Sequence changes in a nanobody designed against a Rhodospirillales sulfurtransferase

Target, the sulfurtransferase: MMGEVYPRLGDCRITMGGIIECSPIEAKEWLDSGELVLIDVREDNELVHSRVPGAVHIPMSRFNPDNLPLSRGKKVAFLCAQGIRSYQVGEYLVINGLLDEAYNITGGLAAWMQANIPITKL

Starting nanobody, numbered sequentially along the chain: QVQLVETGGGLVQPGGSLRLSCTASGFSFDSNSLTWYRQAPGKQRELVAVIHLQFNSENYTDSVRGRFTISRDNTKNMVYLQMNSLKPEDTAVYYCNVHGSDSWGQGTQVTVSS

In silico complex, binder last:
Amino acid sequence: MMGEVYPRLGDCRITMGGIIECSPIEAKEWLDSGELVLIDVREDNELVHSRVPGAVHIPMSRFNPDNLPLSRGKKVAFLCAQGIRSYQVGEYLVINGLLDEAYNITGGLAAWMQANIPITKL
Amino acid sequence: QVQLVETGGGLVQPGGSLRLSCTASGFSFDSNSLTWYRQAPGKQRELVAVIHLQFNSENYTDSVRGRFTISRDNTKNMVYLQMNSLKPEDTAVYYCNVHGSDSWGQGTQVTVSS
């Protein structure tokens, strides 16, 4: 990530595309405290093996901003397998004014699992 | 190795036009997103235009909206930036890149001067 500004809280940093990159640990804390809506943008076939508890599934291939489960006062974060697709979704929304602020889970599900945060295996 | 090559810059008068091209060497543009950036002397690099193919969407920073057009040739591994109605404040080195890459090309110089 080039030209990023690092926020003062945890591992979050702001990209040139206006996206806030955050660690799975920070996101898990917000999810547990009710401060975060977490969106899994992986495709259906990826979720047959694993899911993040509490995440809402909206696959990138049929992504519609109208279906975002926004809640007043909550952060909205996007997750995919490695953090690339989810970044593109967040960037699209922010740059086009469809969402005021978007977080991306740096490293996606891979980083989530490396942090030993529980997942649901199916 | 990812290598990004920007071409098409040059010296133009205010009101002129240029078309920049971006190609990647060492991999194809498989990303659904590509961004043009620019950096003027003494300033931070800034986003200029972005294309999100998966959303059929293009967007621009406010200072170039209506003057610049980003596009991709789906039959070639190329992305373009058409720059019209150029102003002196558009003078900068222009770069293309994709999210997830920490490699930058040499850029292409655009100079708008009378």
């Amino acid at each position: 990530m080039m030209g990023e500004v690092y926020p003062r809280l945890g591992d979050c940093r702001i990209t040139m595309g206006g996206i806030i990159e955050c660690s799975p640990i920070e996101a898990k804390e917000w999810l547990d405290s009710g401060e975060l809506v977490l969106i899994d943008v992986r495709e259906d076939n990826e979720l047959v093996h694993s899911r993040v508890p509490g995440a809402v599934h909206i696959p990138m291939s049929r992504f519609n901003p109208d279906n975002l489960p926004l809640s007043r006062g909550k952060k909205v974060a996007f997750l995919c397998a490695q953090g690339i697709r989810s970044y593109q979704v967040g960037e699209y929304l922010v740059i086009n004014g469809l969402l005021d602020e978007a977080y991306n889970i740096t490293g996606g599900l891979a980083a989530w699992m490396q942090a030993n945060i529980p997942i649901t295996k199916l | 190795q990812v290598q990004l090559v920007e071409t098409g810059g040059g010296l133009v008068q205010p009101g002129g036009s240029l078309r920049l091209s971006c190609t990647a060497s060492g991999f194809s543009f498989d990303s659904n997103s590509l961004t043009w950036y620019r950096q003027a002397p003494g300033k931070q690099r800034e986003l200029v235009a972005v294309i999100h193919l998966q959303f059929n969407s293009e967007n621009y920073t406010d200072s170039v909206r209506g003057r610049f057009t980003i596009s991709r040739d789906n039959t070639k591994n190329m992305v373009y930036l058409q720059m019209n109605s150029l102003k002196p404040e558009d003078t900068a080195v222009y770069y293309c890149n994709v999210h997830g890459s920490d490699s930058w090309g040499q850029g292409t110089q655009v100079t708008v001067s009378s």

All structures are predicted, and the effect of each swap is inferred from computation rather than measured.

(1) The first candidate carries F55L in CDR2, and its predicted binding is far weaker than that of the parent sequence, the best design so far. The binder's F55 lies against a hydrophobic patch formed by target M60, F63, V89 and Y92. With leucine, no reliable complex is modelled, suggesting that the patch needs the broad aromatic ring.

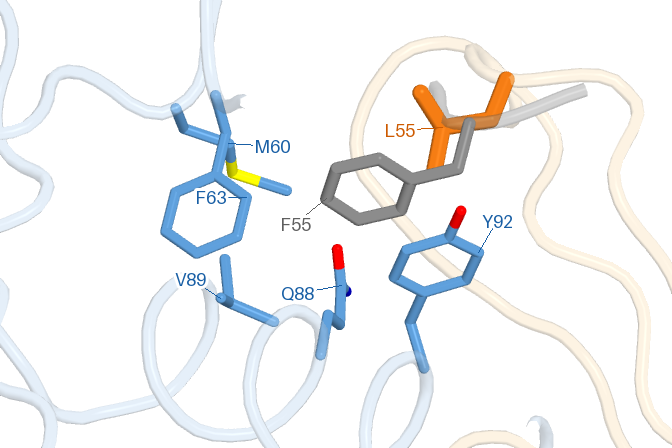
F55L overlaid on the parent's pose near target M60, F63, V89 and Y92, with the old side chain gray, the new one orange and target residues blue. The close-ups each come from a single predicted structure, whose polar contacts are dashed; the description keeps to bonds found in a majority of the models.

(2) Combining S33K, F55Y, G100K and D102S gives a large predicted loss. In the parent, CDR1 residue S33 rests on target Q88, while G100 and D102 in CDR3 only graze target I84 and M2. The candidate cannot be placed with confidence, and the swaps cannot be judged separately.

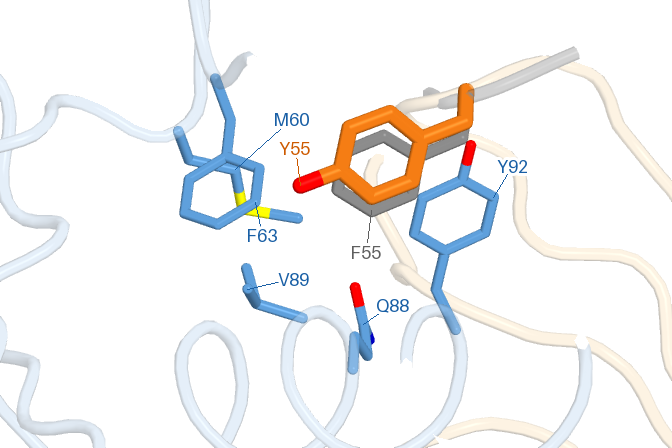
F55Y overlaid on the parent's pose, with target M60, F63, V89 and Y92.

(3) S31D, S33G, S57Y and G100A together rank far lower, with no dependable pose. The parent's S57, in CDR2, contacts target Y92 and hydrogen-bonds to target N96, whereas S31 only brushes Q88. Tyrosine may crowd the site of S57, although any of the swaps could contribute.

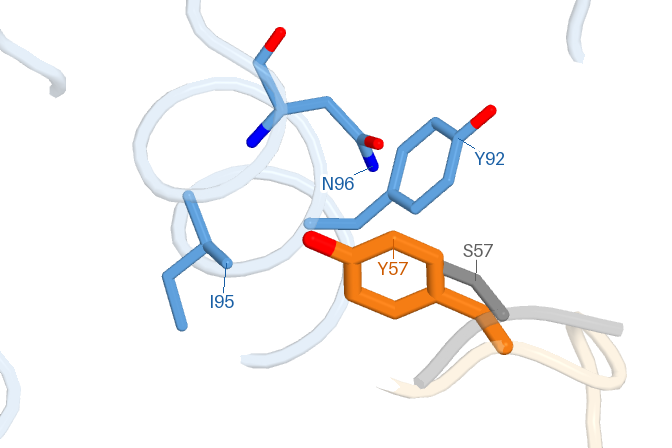
S57Y with target Y92, I95 and N96.

(4) S33N alone is predicted to impair binding. Asparagine lies against target Q88 as serine does, and binder L47 and H99 gain contacts with target I95 and T15, respectively. However, the hydrogen bonds from binder S57 to target N96 and from binder N59 to the I95 backbone disappear. In this setting, the larger side chain seems to unsettle CDR2 without adding a bond of its own.

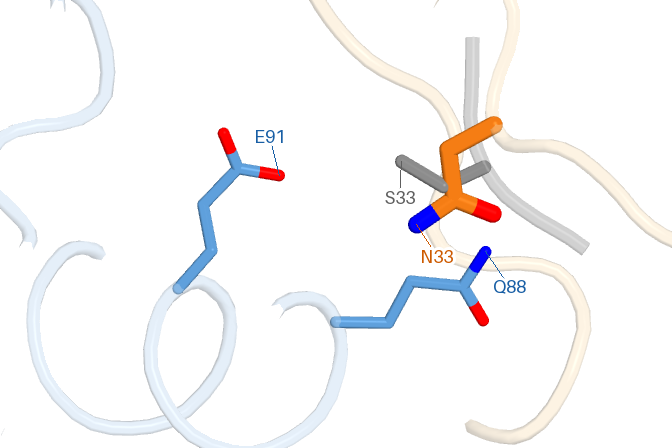
S33N with target Q88 and E91.

(5) Q54L, in CDR2, is inferior by the score. Glutamine and leucine both sit against target M60. A nonpolar side chain would seem to suit a methionine neighbour, and the unchanged contacts do not explain the result.

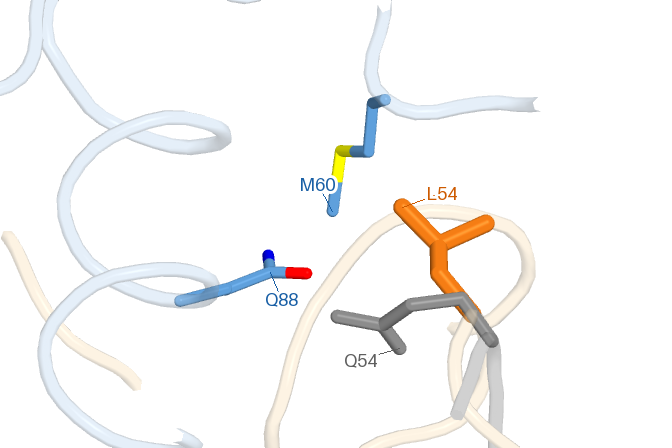
Q54L with target M60 and Q88.

(6) With F55M, predicted binding is much weaker and the binder has no well-defined placement. Methionine is hydrophobic but flexible, and probably cannot replace a rigid, flat ring against target F63 and Y92.

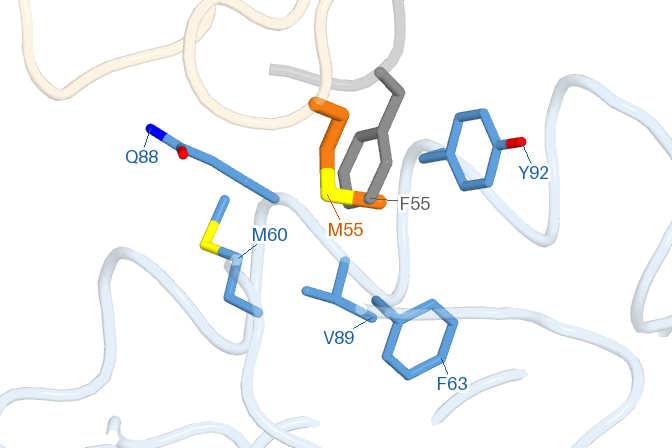
F55M with target M60, F63, V89 and Y92.

(7) The candidate with L34M, Q54L, F55G and H99G shows a large predicted loss and no reliable pose. Binder L34 has no consistent target contact, but the glycines remove both the F55 ring and the H99 side chain, which lies on target I84 and Y87. Given the single swaps at position 55, losing that ring could be enough to explain the outcome.

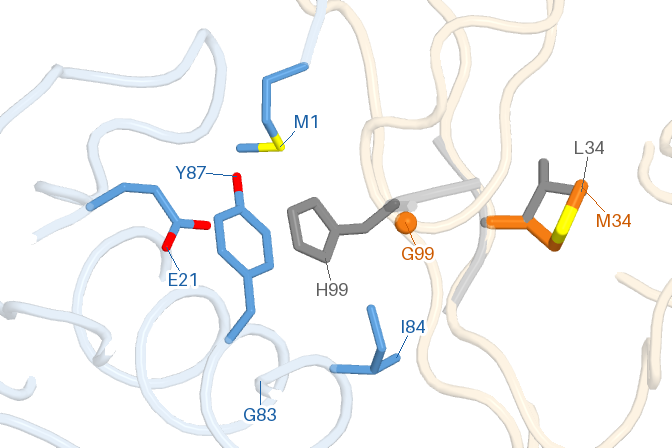
H99G and L34M overlaid on the parent's pose, with target E21, I84 and Y87.

(8) F55Y, now on its own, ranks far below the parent sequence, and the modelled complex is uncertain. The ring is retained, so aromatic character is not sufficient. The added hydroxyl may lack room or a polar partner among target M60, F63, V89 and Y92.

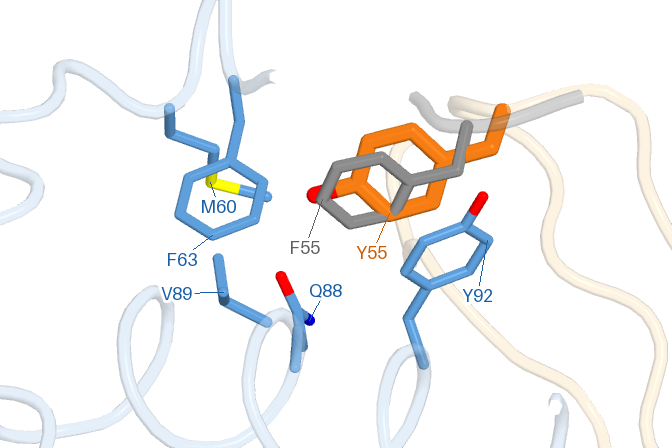
F55Y with target M60, F63, V89 and Y92.

(9) S31G, N32H, Q54G and F55L are jointly predicted to impair binding severely, leaving no trustworthy pose. The parent's S31 and N32 make only glancing contact with target Q88, and Q54 touches M60. F55L causes a large predicted loss by itself, so little can be learned about the other swaps.

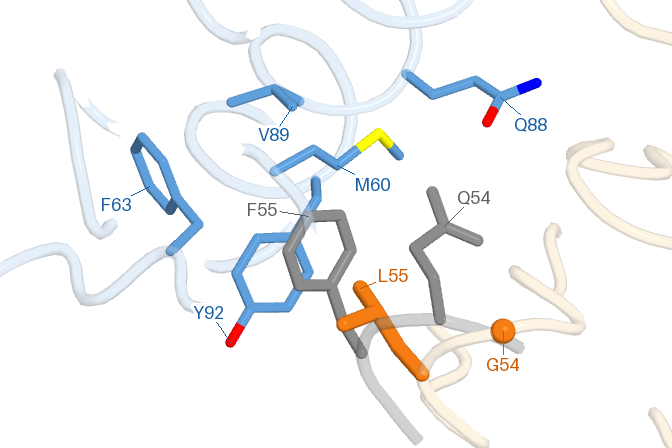
F55L and Q54G overlaid on the parent's pose, with target M60, F63, V89 and Y92.

(10) With S31T, F55N, S57N and N59D, the candidate is far inferior by the score and has no settled placement. F55N offers a polar amide to the hydrophobic patch, while N59D removes a donor that hydrogen-bonds to the backbone of target I95 and to N96. Either could be costly. The starting design remains the parent.

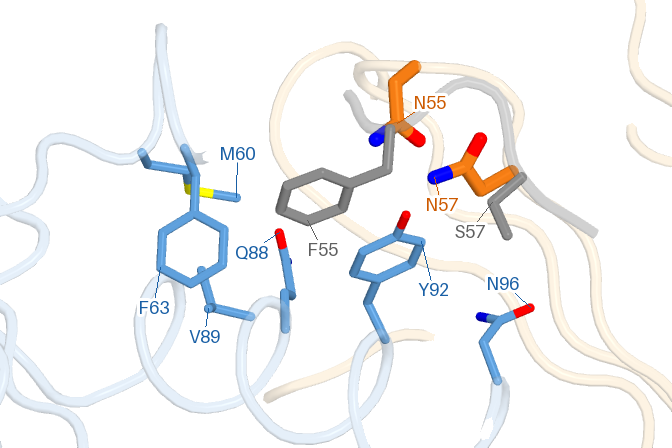
F55N and S57N overlaid on the parent's pose, with target M60, F63, Y92 and N96.

(11) S31E, N32Y, S33N and Q54L together give stronger predicted binding, and this candidate becomes the parent sequence. The pose shifts. Binder L54 now reaches target F63, V89 and Y92 as well as M60, while F55 leaves M60. In CDR1, Y32 lies against target I84 and Q88, which E31 only skims. N33 hydrogen-bonds to target E91 and forms bonds with Q88 that involve the backbone of each residue. Binder H52 gives up E91 for contact with I95 and a hydrogen bond to N96, and framework Y37 bonds to the target M16 backbone. Since S33N and Q54L each rank lower alone, their value appears to depend on the combination and its shifted pose; no single swap can take the credit.

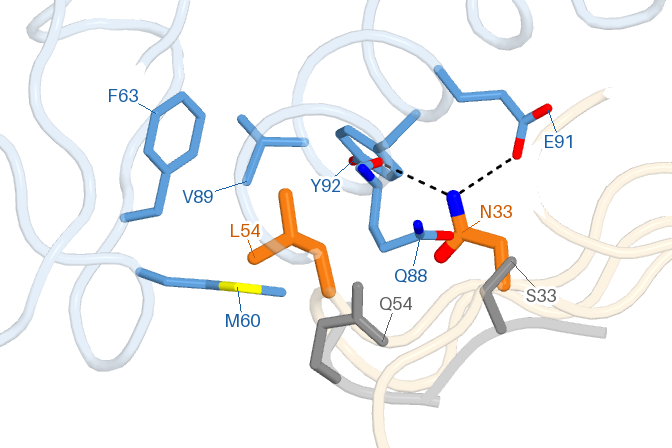
Q54L and S33N with target M60, F63, Q88, V89, E91 and Y92.

(12) Applied to this parent, E31D, N33G, L54G and S57R produce a large predicted loss, without a reliable complex. The glycines strip away the amide that bonds to target E91 and the leucine that covers the hydrophobic patch. These are plausible causes, although arginine also adds bulk and charge beside target Y92 and N96.

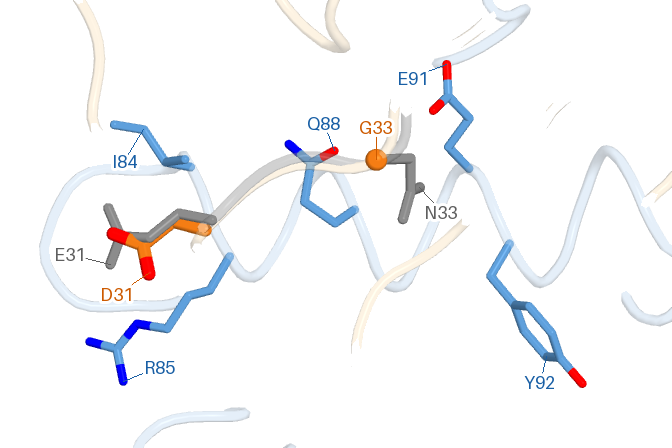
N33G and E31D overlaid on the parent's pose, with target I84, R85, Q88 and E91.

(13) The set Y32T, N33H, L53K and S57A ranks far lower, and its placement is uncertain. Threonine shrinks the side chain covering target I84 and Q88, and histidine changes the hydrogen-bonding geometry at position 33. Lysine brings charge to where binder L53 rests on target M60 and Q88. The individual effects are unresolved.

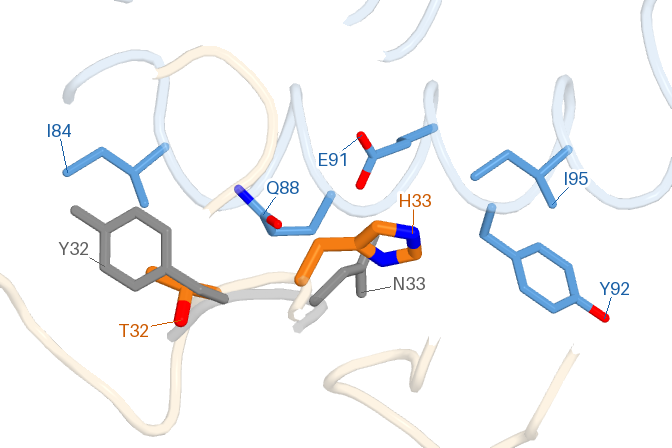
N33H and Y32T overlaid on the parent's pose, with target I84, Q88 and E91.

(14) Predicted binding is much weaker with S101V in CDR3. Serine only brushes target M16, and valine makes no consistent contact. Elsewhere, binder N33 gains a hydrogen bond to Q88 and S57 settles against Y92, but bonds are lost from Y37 to the M16 backbone, from H52 to N96 and from the H99 backbone to Y87. The effect seems indirect, perhaps because a branched side chain alters the loop's shape.

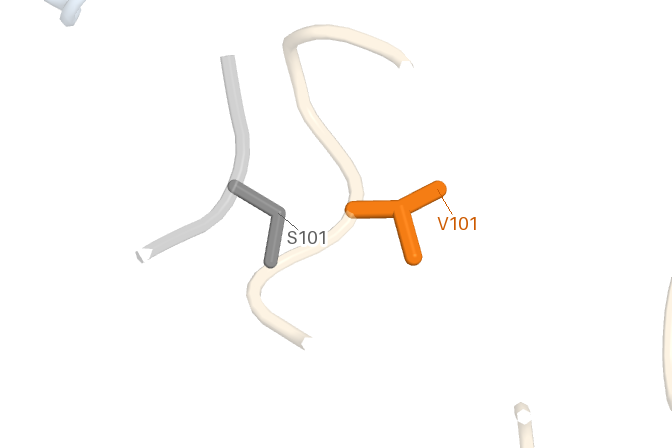
S101V, with the parent binder overlaid on the new pose and no target residue close enough to draw.

(15) H99G is predicted to improve binding and is carried forward. In the parent, H99 hydrogen-bonds to target E21 and Q88, lies on I84 and Y87, and bonds to Y87 through its backbone. Glycine makes only a backbone hydrogen bond to Q88. Binder N33 gains a bond to Q88, while R45 and S57 gain contacts with target M16 and Y92, respectively. Binder Y37 and G100 lose their bonds to the M16 backbone, and G100 its bond to Y87. The contacts alone do not account for the gain, but removing the side chain may let the binder settle more comfortably around Q88.

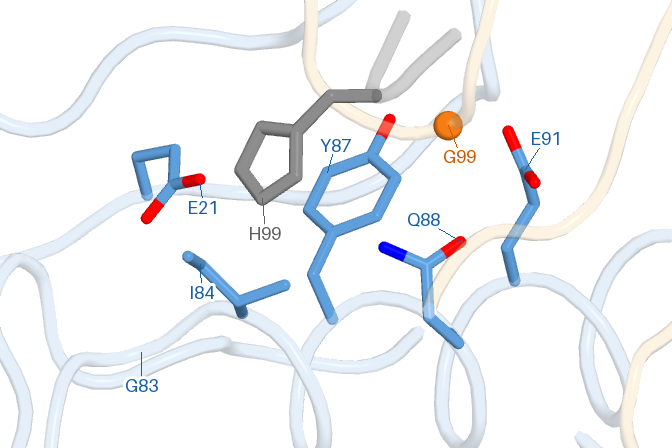
H99G with target E21, I84, Y87 and Q88.

(16) D30S, N33S, L53A and F55P make the candidate far inferior by the score, with no dependable pose. Binder D30 has no steady contact, but the other swaps shorten N33 at target Q88 and E91, trim L53 at M60 and remove the F55 ring, which now lies on P65 and Y92. Proline may also distort CDR2. No one swap can be singled out.

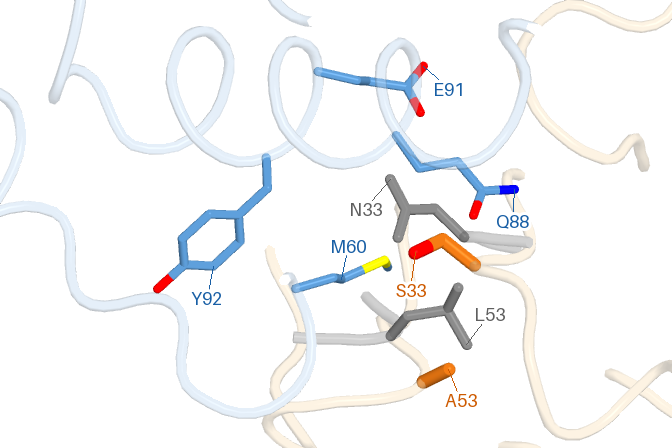
N33S and L53A with target M60, Q88, E91 and Y92.

(17) F55L, tested on the current parent, gives a large predicted loss and an uncertain complex. Although binder L54 now covers the original patch, phenylalanine still appears necessary at position 55. Its flat face probably suits the rings of target P65 and Y92 better than a branched chain does.

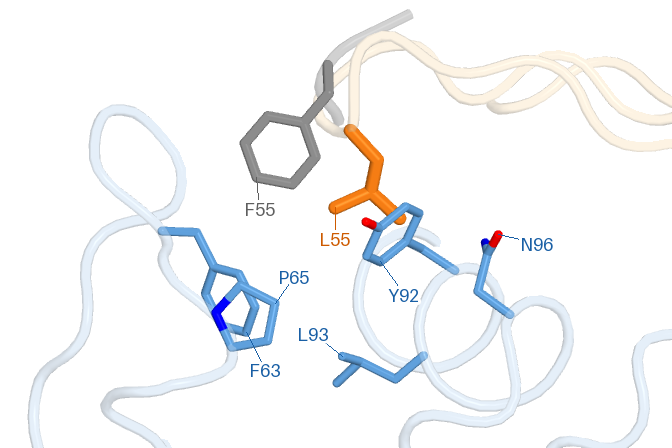
F55L overlaid on the parent's pose, with target F63, P65, Y92 and N96.

(18) S57D is predicted to impair binding greatly, and no reliable placement emerges. The parent's serine sits against target Y92. Aspartate may be penalized for bringing a negative charge next to that ring, where it would be harder to hydrate.

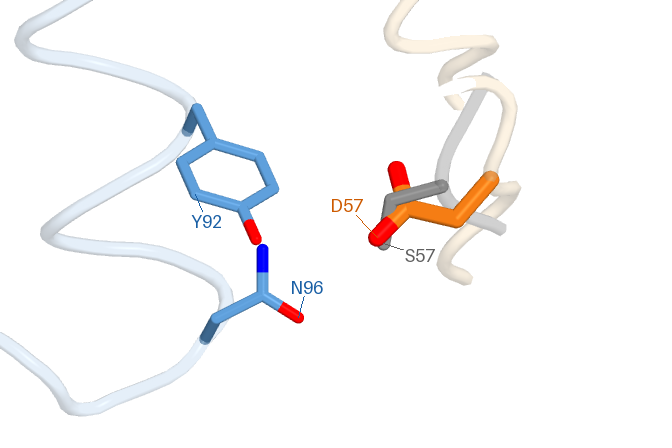
S57D with target Y92 and N96.

(19) H52F, in CDR2, ranks higher and becomes the parent sequence. Histidine contacts target Y92 and I95 and hydrogen-bonds to N96; phenylalanine gives up the bond and lies against all of these residues. Binder R45 and S57 lose their contacts with target M16 and Y92, respectively. A larger, nonpolar ring apparently suits this face of the helix well enough to offset the losses.

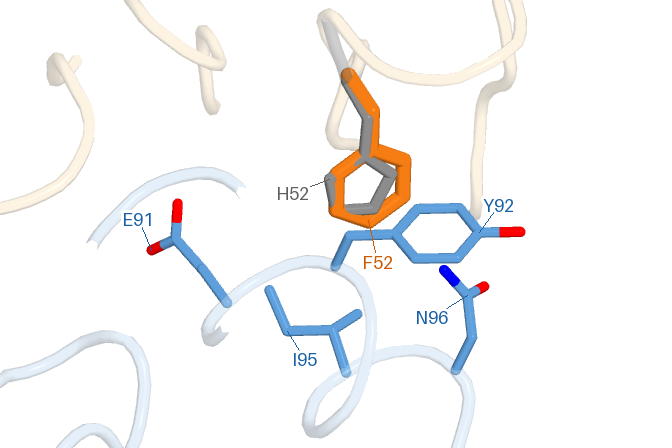
H52F with target E91, Y92, I95 and N96.

The best design carries S31E, N32Y, S33N, H52F, Q54L and H99G. It ranks far above the starting nanobody, and its interface is predicted with confidence.

Final sequence: QVQLVETGGGLVQPGGSLRLSCTASGFSFDEYNLTWYRQAPGKQRELVAVIFLLFNSENYTDSVRGRFTISRDNTKNMVYLQMNSLKPEDTAVYYCNVGGSDSWGQGTQVTVSS

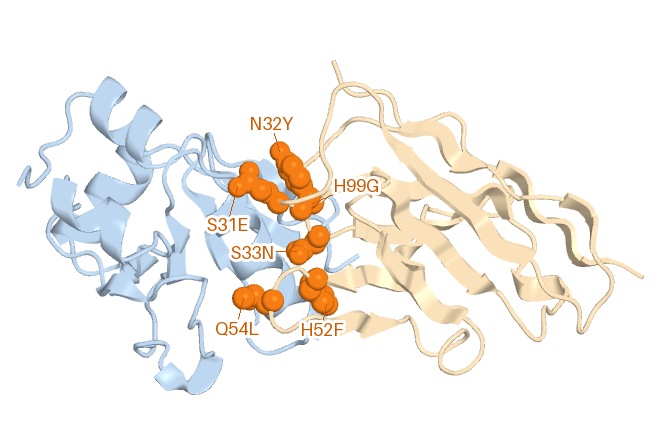
The final complex, with the target pale blue, the binder pale orange and side chains that differ from the start as orange spheres.

The predictions favor a hydrophobic CDR2 against the target helix spanning I84 to N96 and the neighbouring M60, F63 and P65. Binder L53 and L54 cover M60, with L54 extending to F63, V89 and Y92. F55 lies on P65 and Y92, F52 on Y92, I95 and N96, and V50 on I95.

Polar target residues are met by an amide at binder position 33, which bonds to Q88 and E91, and by N59, which bonds to N96. Tyrosine at 32 covers I84 and Q88, and glycine at 99 offers its backbone to Q88. Binder D102 forms a salt bridge with target R13, while framework Y37 and W104 rest on target M16, although these contacts are not tested in isolation.

The predictions disfavor replacing F55, even with leucine, methionine or tyrosine, and also disfavor aspartate at 57 and valine at 101. N33 and L54 are favored as part of the combination with E31 and Y32, but not as single swaps in the starting design.